Side-chain mutations in a minibinder for a phage coil-containing protein

The target, a coil-containing protein from an unclassified Caudoviricetes virus, has this sequence: MASNKELMDSIHAIDPSHSLKNPNGSAMNNADLAAELKRLKADAGEEQEPEAPTPPAEPEKQDGYRVAEGKALIVKPFGMLDSGAEIKAEWLPGGDEQLAKLIAKGYVTA

The 93-residue starting binder has this sequence: SNLKEAEKAIRILFRVADLTAKGDYKKALKIIDSLSDKNAKDMRELMRIINSSEDGVIPFDRDKVVDEIIENGGLELGVKLLIKMLEEELKNN

Backbone model:
Amino acid sequence: MASNKELMDSIHAIDPSHSLKNPNGSAMNNADLAAELKRLKADAGEEQEPEAPTPPAEPEKQDGYRVAEGKALIVKPFGMLDSGAEIKAEWLPGGDEQLAKLIAKGYVTA
Amino acid sequence: SNLKEAEKAIRILFRVADLTAKGDYKKALKIIDSLSDKNAKDMRELMRIINSSEDGVIPFDRDKVVDEIIENGGLELGVKLLIKMLEEELKNN
Repeated sequence: MASNKELMDSIHAIDPSHSLKNPNGSAMNNADLAAELKRLKADAGEEQEPEAPTPPAEPEKQDGYRVAEGKALIVKPFGMLDSGAEIKAEWLPGGDEQLAKLIAKGYVTA
Repeated sequence: SNLKEAEKAIRILFRVADLTAKGDYKKALKIIDSLSDKNAKDMRELMRIINSSEDGVIPFDRDKVVDEIIENGGLELGVKLLIKMLEEELKNN
């Protein structure tokens, strides 16, 4: 399917600054380019699951609040919380009051 | 197919938003630099809006953005819609 040129173009579409060289400095051959493109596609959103788990994956939440289905929150500095992601009031600058507003507007559910 | 391209566009858009919210601007800009000039311009505007948020929390209707990309087949309209939605949320505070 893919020539070296097509692989190089695909890699540069994802990462325009890519050197197309192995860590030892040698030029990537066809097999190297294909493997690198596969890795870059996985990082660039070719994955089946769009979100990696958040770092605080301790599953001991008792009264968990979650982002409502069909909604998302951009929460600095934690990232984008997609539908169903856990959210805690302590992550919000407005705390419990801000969480209550998000619930009332339909962005968060218990 | 168009569905696969839409899924790719959705993942790119949300990845940039996620990285920007985390403060990883170098990775976000690297992704943006791989896009067409038009999409790159709009993606940088999206970064600016997210970065300018004083509340640090911006909710939005994810499915509307996803539907826009799928129906119109493009990152271009998806990013413009998301920018509009975030601007409206920041005004309504």

The site centres on the target's K71–V75 strand, with G70, K76, F78–M80 and D82 nearby and L92, P93, Q98, L102 and Y107 alongside. The binder pairs its own strand, V57–D61, with the target's, and its helices gather around that pairing. Every structure and change in binding here comes from computation, not from laboratory measurement.

Each mutant is compared with the baseline, the best design so far, and its mutations are kept only if it replaces that baseline. Residues are the binder's unless marked as the target's.

Problem: Compare the A17V, G56S, L86F mutant with the starting design. Which is predicted to bind more tightly?

Solution: Neither; they look equivalent. V17 in helix 1 settles against target I74 and M80, which alanine only grazes, and F86 in helix 5 touches target I74 as leucine does. Loop residue S56 keeps its backbone hydrogen bond to target K76 and adds packing. Lost hydrogen bonds from N51 and E89 may offset these gains.

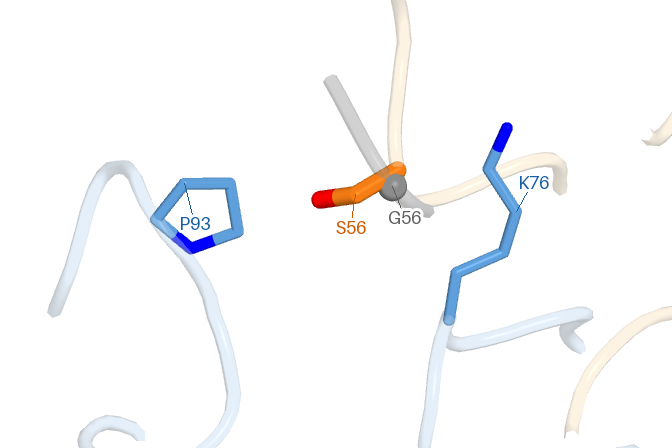
G56S near target K76 and P93, with the old side chain gray, the new one orange and target residues blue. Here and below, any dashes link polar atoms that lie close in one sampled model; the discussion ignores those that don't recur across predictions.

Problem: Would you expect E5K, S34K and I58L to destabilise the complex?

Solution: No, its predicted stability stays about the same. Positions 5 and 34 make no lasting target contact. Strand residue 58 bonds to target I74 through its backbone, which leucine supplies as readily as isoleucine.

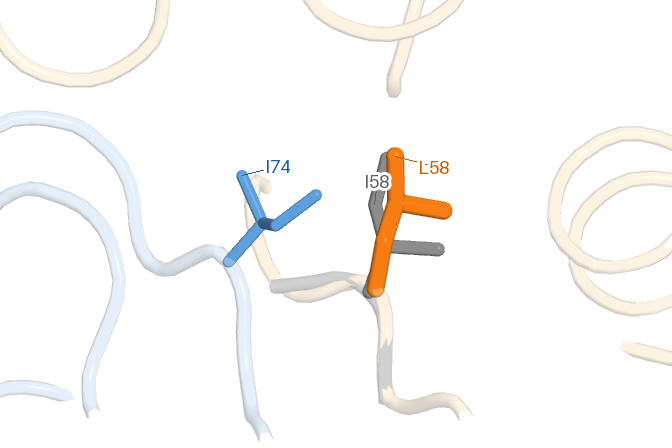
I58L beside target I74.

Problem: Would K22F, I31V and D63E be expected to raise or lower binding?

Solution: Neither; binding is likely unchanged. In helix 1, K22 rests on target F78 and G79, whereas phenylalanine only brushes them, so that packing seems dispensable. Position 31 is off the interface, and E63 in helix 4 keeps the backbone bond to target G70.

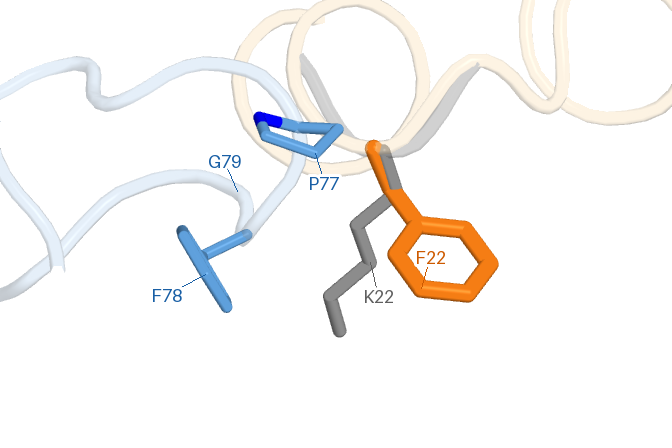
K22F near target P77, F78 and G79.

Problem: Is the binder predicted to bind better or worse after R11K, I58L and R62K?

Solution: Neither, it should be similar. In helix 4, lysine preserves arginine's positive charge and long reach, keeping the salt bridge to target D82 and the packing on target K71 and A72. L58 keeps its strand pairing, and position 11 has no stable contact.

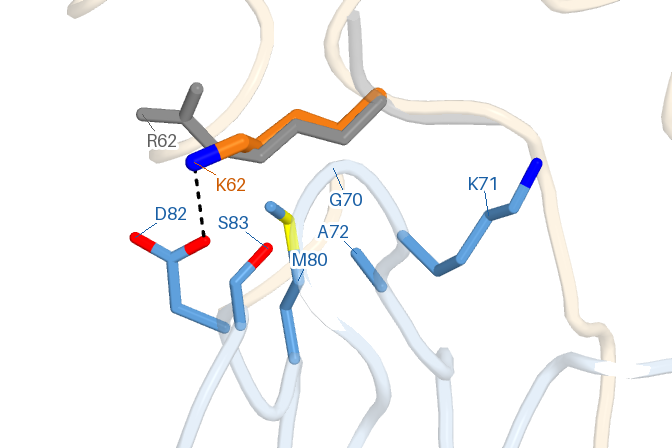
R62K among target G70, K71, A72, M80, D82 and S83.

Problem: Do K22R, D55N and I58D push the predicted affinity up or down?

Solution: Neither direction, it seems. R22 adds a hydrogen bond to the backbone of target F78, loop residue N55 stays at the fringe, and L86 loses touch with target I74. Even aspartate maintains the strand pairing at 58, suggesting that the backbone does the work there.

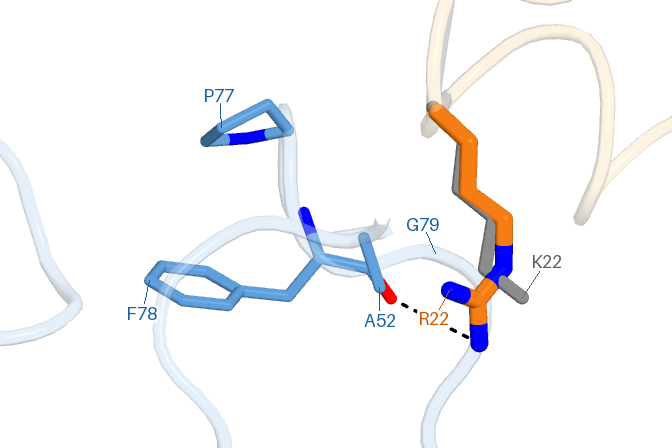
K22R near target A52, P77, F78 and G79, with the old binder overlaid on the new pose.

Problem: Do D18N, I50R and G56D give the target a stronger predicted partner?

Solution: No, a weaker one. In helix 3, R50 gives up isoleucine's hydrophobic contact with target I74 and brings positive charge close to target K76, a plausible penalty. N51 also loses its bond to that lysine. N18 and D56 keep their hydrogen bonds, though neither can be cleared of blame.

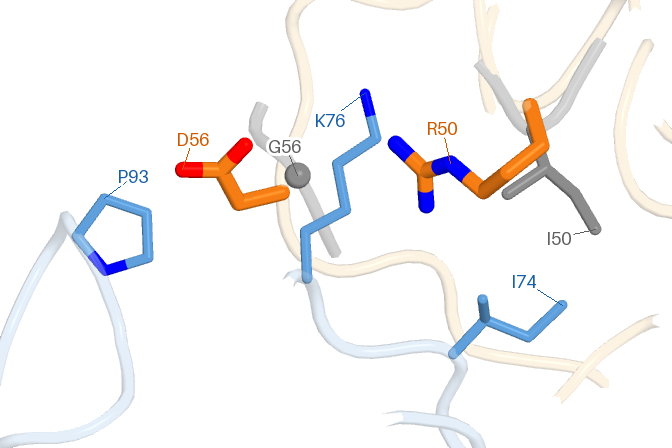
G56D and I50R near target I74, K76 and P93, with the old binder overlaid on the new pose.

Problem: Which is modelled to bind more tightly, the baseline or the R11Y, I50F, D55Q mutant?

Solution: They look equivalent. F50 retains hydrophobic contact with target I74, which may be why it is tolerated. Positions 50, 51 and 53 lose their hydrogen bonds to target K76, while R48 and N51 gain contacts around target P16. Y11 and Q55 contribute little contact.

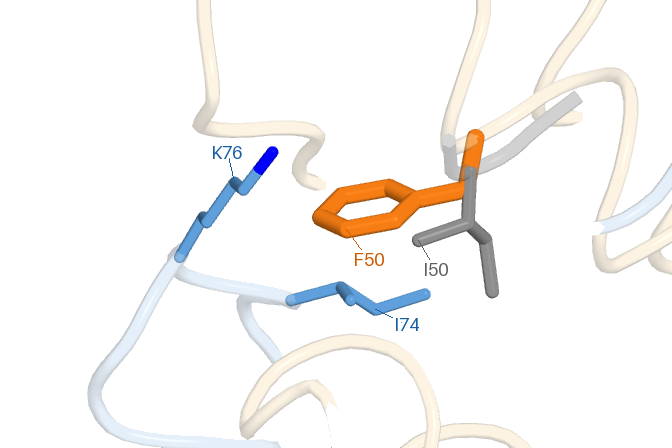
I50F beside target I74 and K76, with the old binder overlaid on the new pose.

Problem: Would you expect R11I, I12M and D63A to destabilise the complex?

Solution: No, stability likely stays the same. Positions 11 and 12 do not engage the target, and A63 still bonds through its backbone to target G70, so the acidic side chain appears unnecessary.

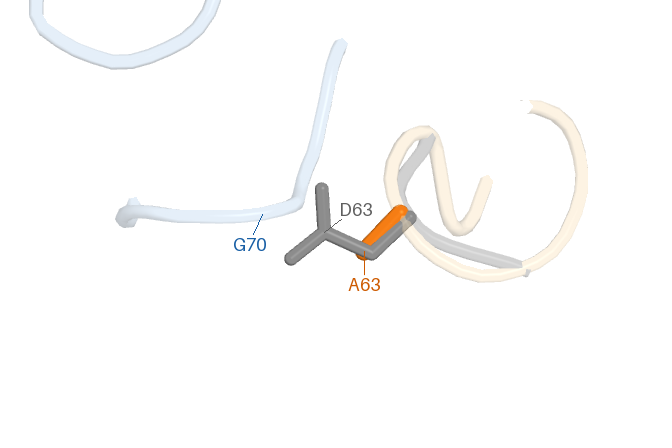
D63A beside target G70, with the old binder overlaid on the new pose.

Problem: Would K8R, N51Q and E89Y be expected to raise or lower binding?

Solution: Raise it, most likely, and this mutant becomes the baseline. Q51 in helix 3 keeps the backbone hydrogen bond with target K76, Y89 loses glutamate's bond to target Y107, and R8 has no lasting contact. The pose shifts, and P59 now meets target L73. These contacts do not clearly explain the gain or single out a mutation.

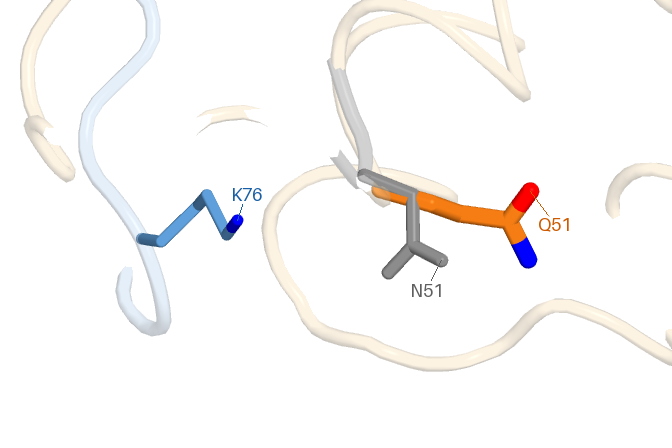
N51Q beside target K76, with the old binder overlaid on the new pose.

Problem: Is the binder predicted to bind better or worse after S34K, D55L and I58L?

Solution: Neither, it should be similar. L55 gains a backbone hydrogen bond with target Q98, which aspartate hardly reaches. Perhaps in exchange, V57 loses contact with target P93 and Q98, and P59 with target L73. K34 stays off the interface and L58 stays paired.

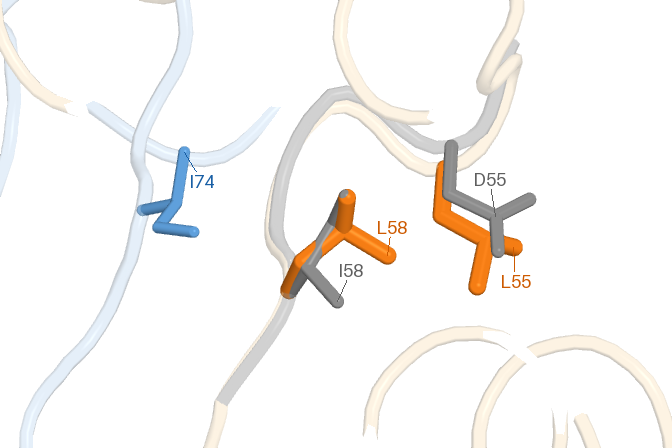
I58L and D55L, with target I74 shown.

Problem: Do S53N, D55L and I58L push the predicted affinity up or down?

Solution: Up, and all three join the baseline. Loop residue N53 keeps serine's backbone bond with target K76, L55 again bonds to target Q98, and L58 stays paired. V57 leaves target P93 but gains target L102, a good hydrophobic match, while P59 leaves target L73. The previous mutant shares both leucines, so N53 may make the difference in their company, perhaps by reshaping the loop.

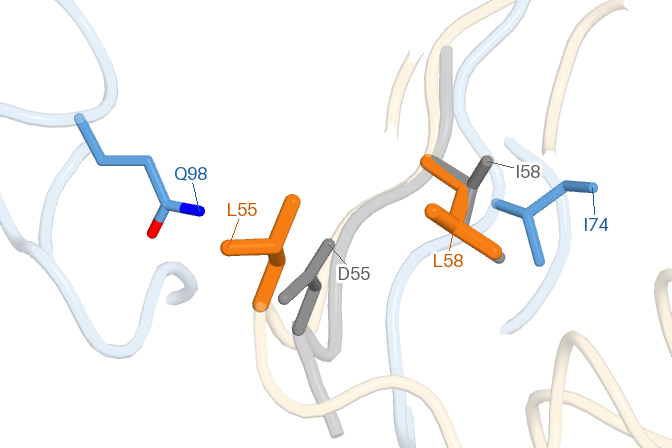
I58L and D55L near target I74 and Q98.

Problem: Do A21V, I50V and D61E give the target a stronger predicted partner?

Solution: No, a weaker one. In helix 1, A21 touches only target G79, whereas valine also presses on target I74, V75 and K76. V50 keeps target I74 but loses its bond to target K76, and E61 retains the salt bridge to target K71. The extra bulk at 21 may crowd the target's strand.

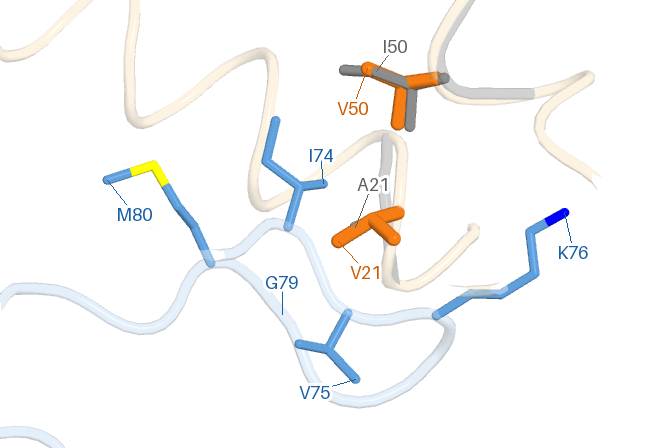
A21V and I50V near target I74, V75, K76, G79 and M80, with the old binder overlaid on the new pose.

Problem: Which is modelled to bind more tightly, the baseline or the F14S, P59Q, D63K mutant?

Solution: The baseline, by a wide margin. In helix 1, serine still touches target M80 but offers far less nonpolar surface than phenylalanine. Strand residue Q59 keeps target Y107 but loses target L102, and V57 loses target L73 and L92. K63 retains its backbone bond, so weakened hydrophobic packing is the likelier cause.

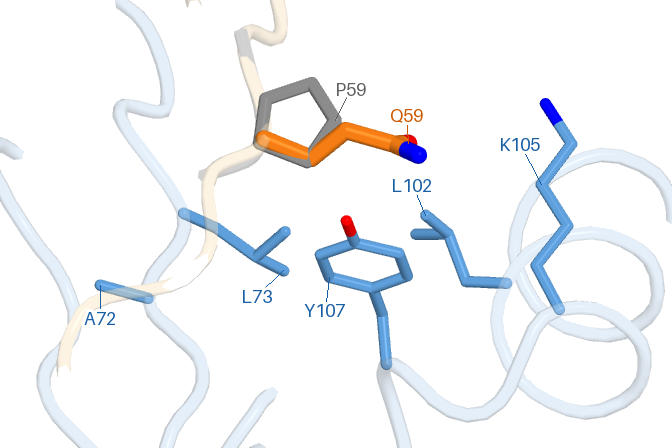
P59Q near target A72, L73, L102, K105 and Y107, with the old binder overlaid on the new pose.

Problem: Would you expect A21Y, I50W and L58Y to destabilise the complex?

Solution: Yes, the complex is predicted to be much less stable. All three large rings touch target I74, and Y21 trades target G79 for the strand. Positions 50, 51 and 53 lose their bonds to target K76, and L55 its bond to target Q98. Similar losses are tolerated in the I50F mutant, so overcrowding may be the deeper problem.

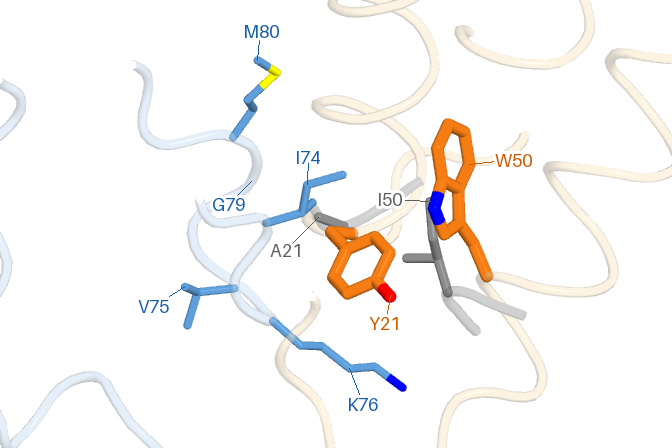
A21Y and I50W near target I74, V75, K76, G79 and M80.

Problem: Would F14R, D18M and A21H be expected to raise or lower binding?

Solution: Lower it sharply, most likely. R14 gains a salt bridge to target D82 but puts a charged side chain against target M80. M18 cannot make aspartate's hydrogen bond to that residue's backbone. H21 reaches the target's strand, while K22 loses its packing and I50 its hydrogen bond. Helix 1 probably no longer sits well.

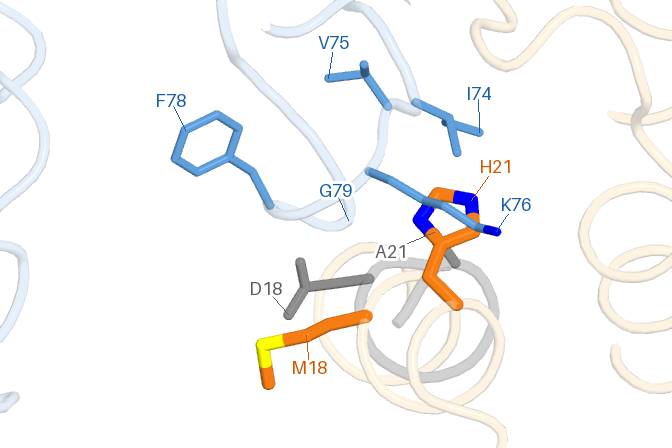
A21H and D18M near target I74, V75, K76, F78 and G79, with the old binder overlaid on the new pose.

Problem: Is the binder predicted to bind better or worse after F14L, D18E and L55N?

Solution: Far worse, apparently. L14 still touches target M80, but without a broad aromatic face. E18 keeps the charge yet loses the hydrogen bond to target M80, perhaps because it is too long. N55 loses the bond with target Q98. Any of these modest changes could contribute.

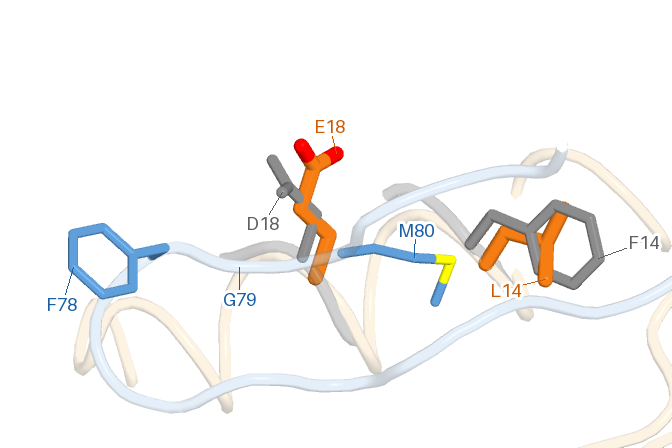
D18E and F14L near target F78, G79 and M80.

Problem: Do I50D, L55H and R62Y push the predicted affinity up or down?

Solution: Down, by a lot. D50 keeps its backbone bond with target K76 but abandons target I74. Y62 gains target M80 but, being uncharged, loses the salt bridge to target D82. H55 retains the bond with target Q98, so the losses at 50 and 62 are the likelier causes.

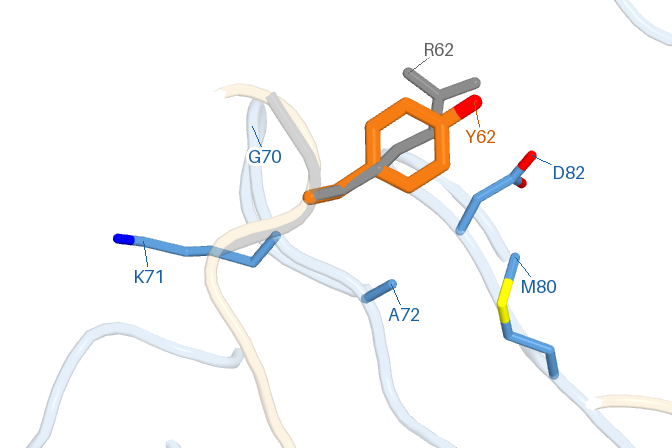
R62Y among target G70, K71, A72, M80 and D82, with the old binder overlaid on the new pose.

The best design carries K8R, N51Q, S53N, D55L, I58L and E89Y. It is predicted to bind far better than the start, with a confidently modelled interface in which Y89 rests against target Y107.

Its sequence is: SNLKEAERAIRILFRVADLTAKGDYKKALKIIDSLSDKNAKDMRELMRIIQSNELGVLPFDRDKVVDEIIENGGLELGVKLLIKMLEEYLKNN

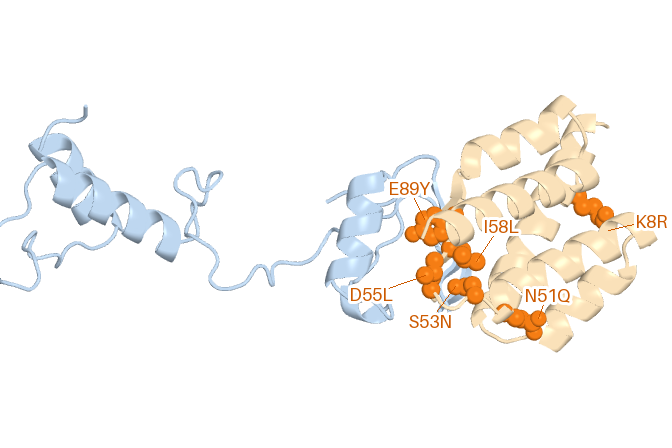
The final complex, with the target pale blue, the binder pale orange and side chains that differ from the start as orange spheres.

The predictions favor a binder that preserves backbone bonds from positions 56, 58, 60, 62 and 63 to the target's G70–K76 stretch, with some side-chain freedom at 58 and 63. They favor nonpolar V57 and P59 against the patch around target L102, F60 over target I74 and M80, and isoleucine or phenylalanine at 50. Around target M80 and G79, they favor aromatic F14, short hydrogen-bonding D18 and small A21. Charges suit the edges, with an acid at 61 for target K71 and arginine or lysine at 62 for target D82. Q51, N53 and L55 accompany the predicted gains.

Because the mutations come in groups, the cautions are inferences: the predictions disfavor bulk at 21, charge or tryptophan at 50, replacing F14 or D18, and losing the hydrophobic contact at 59 or the positive charge at 62.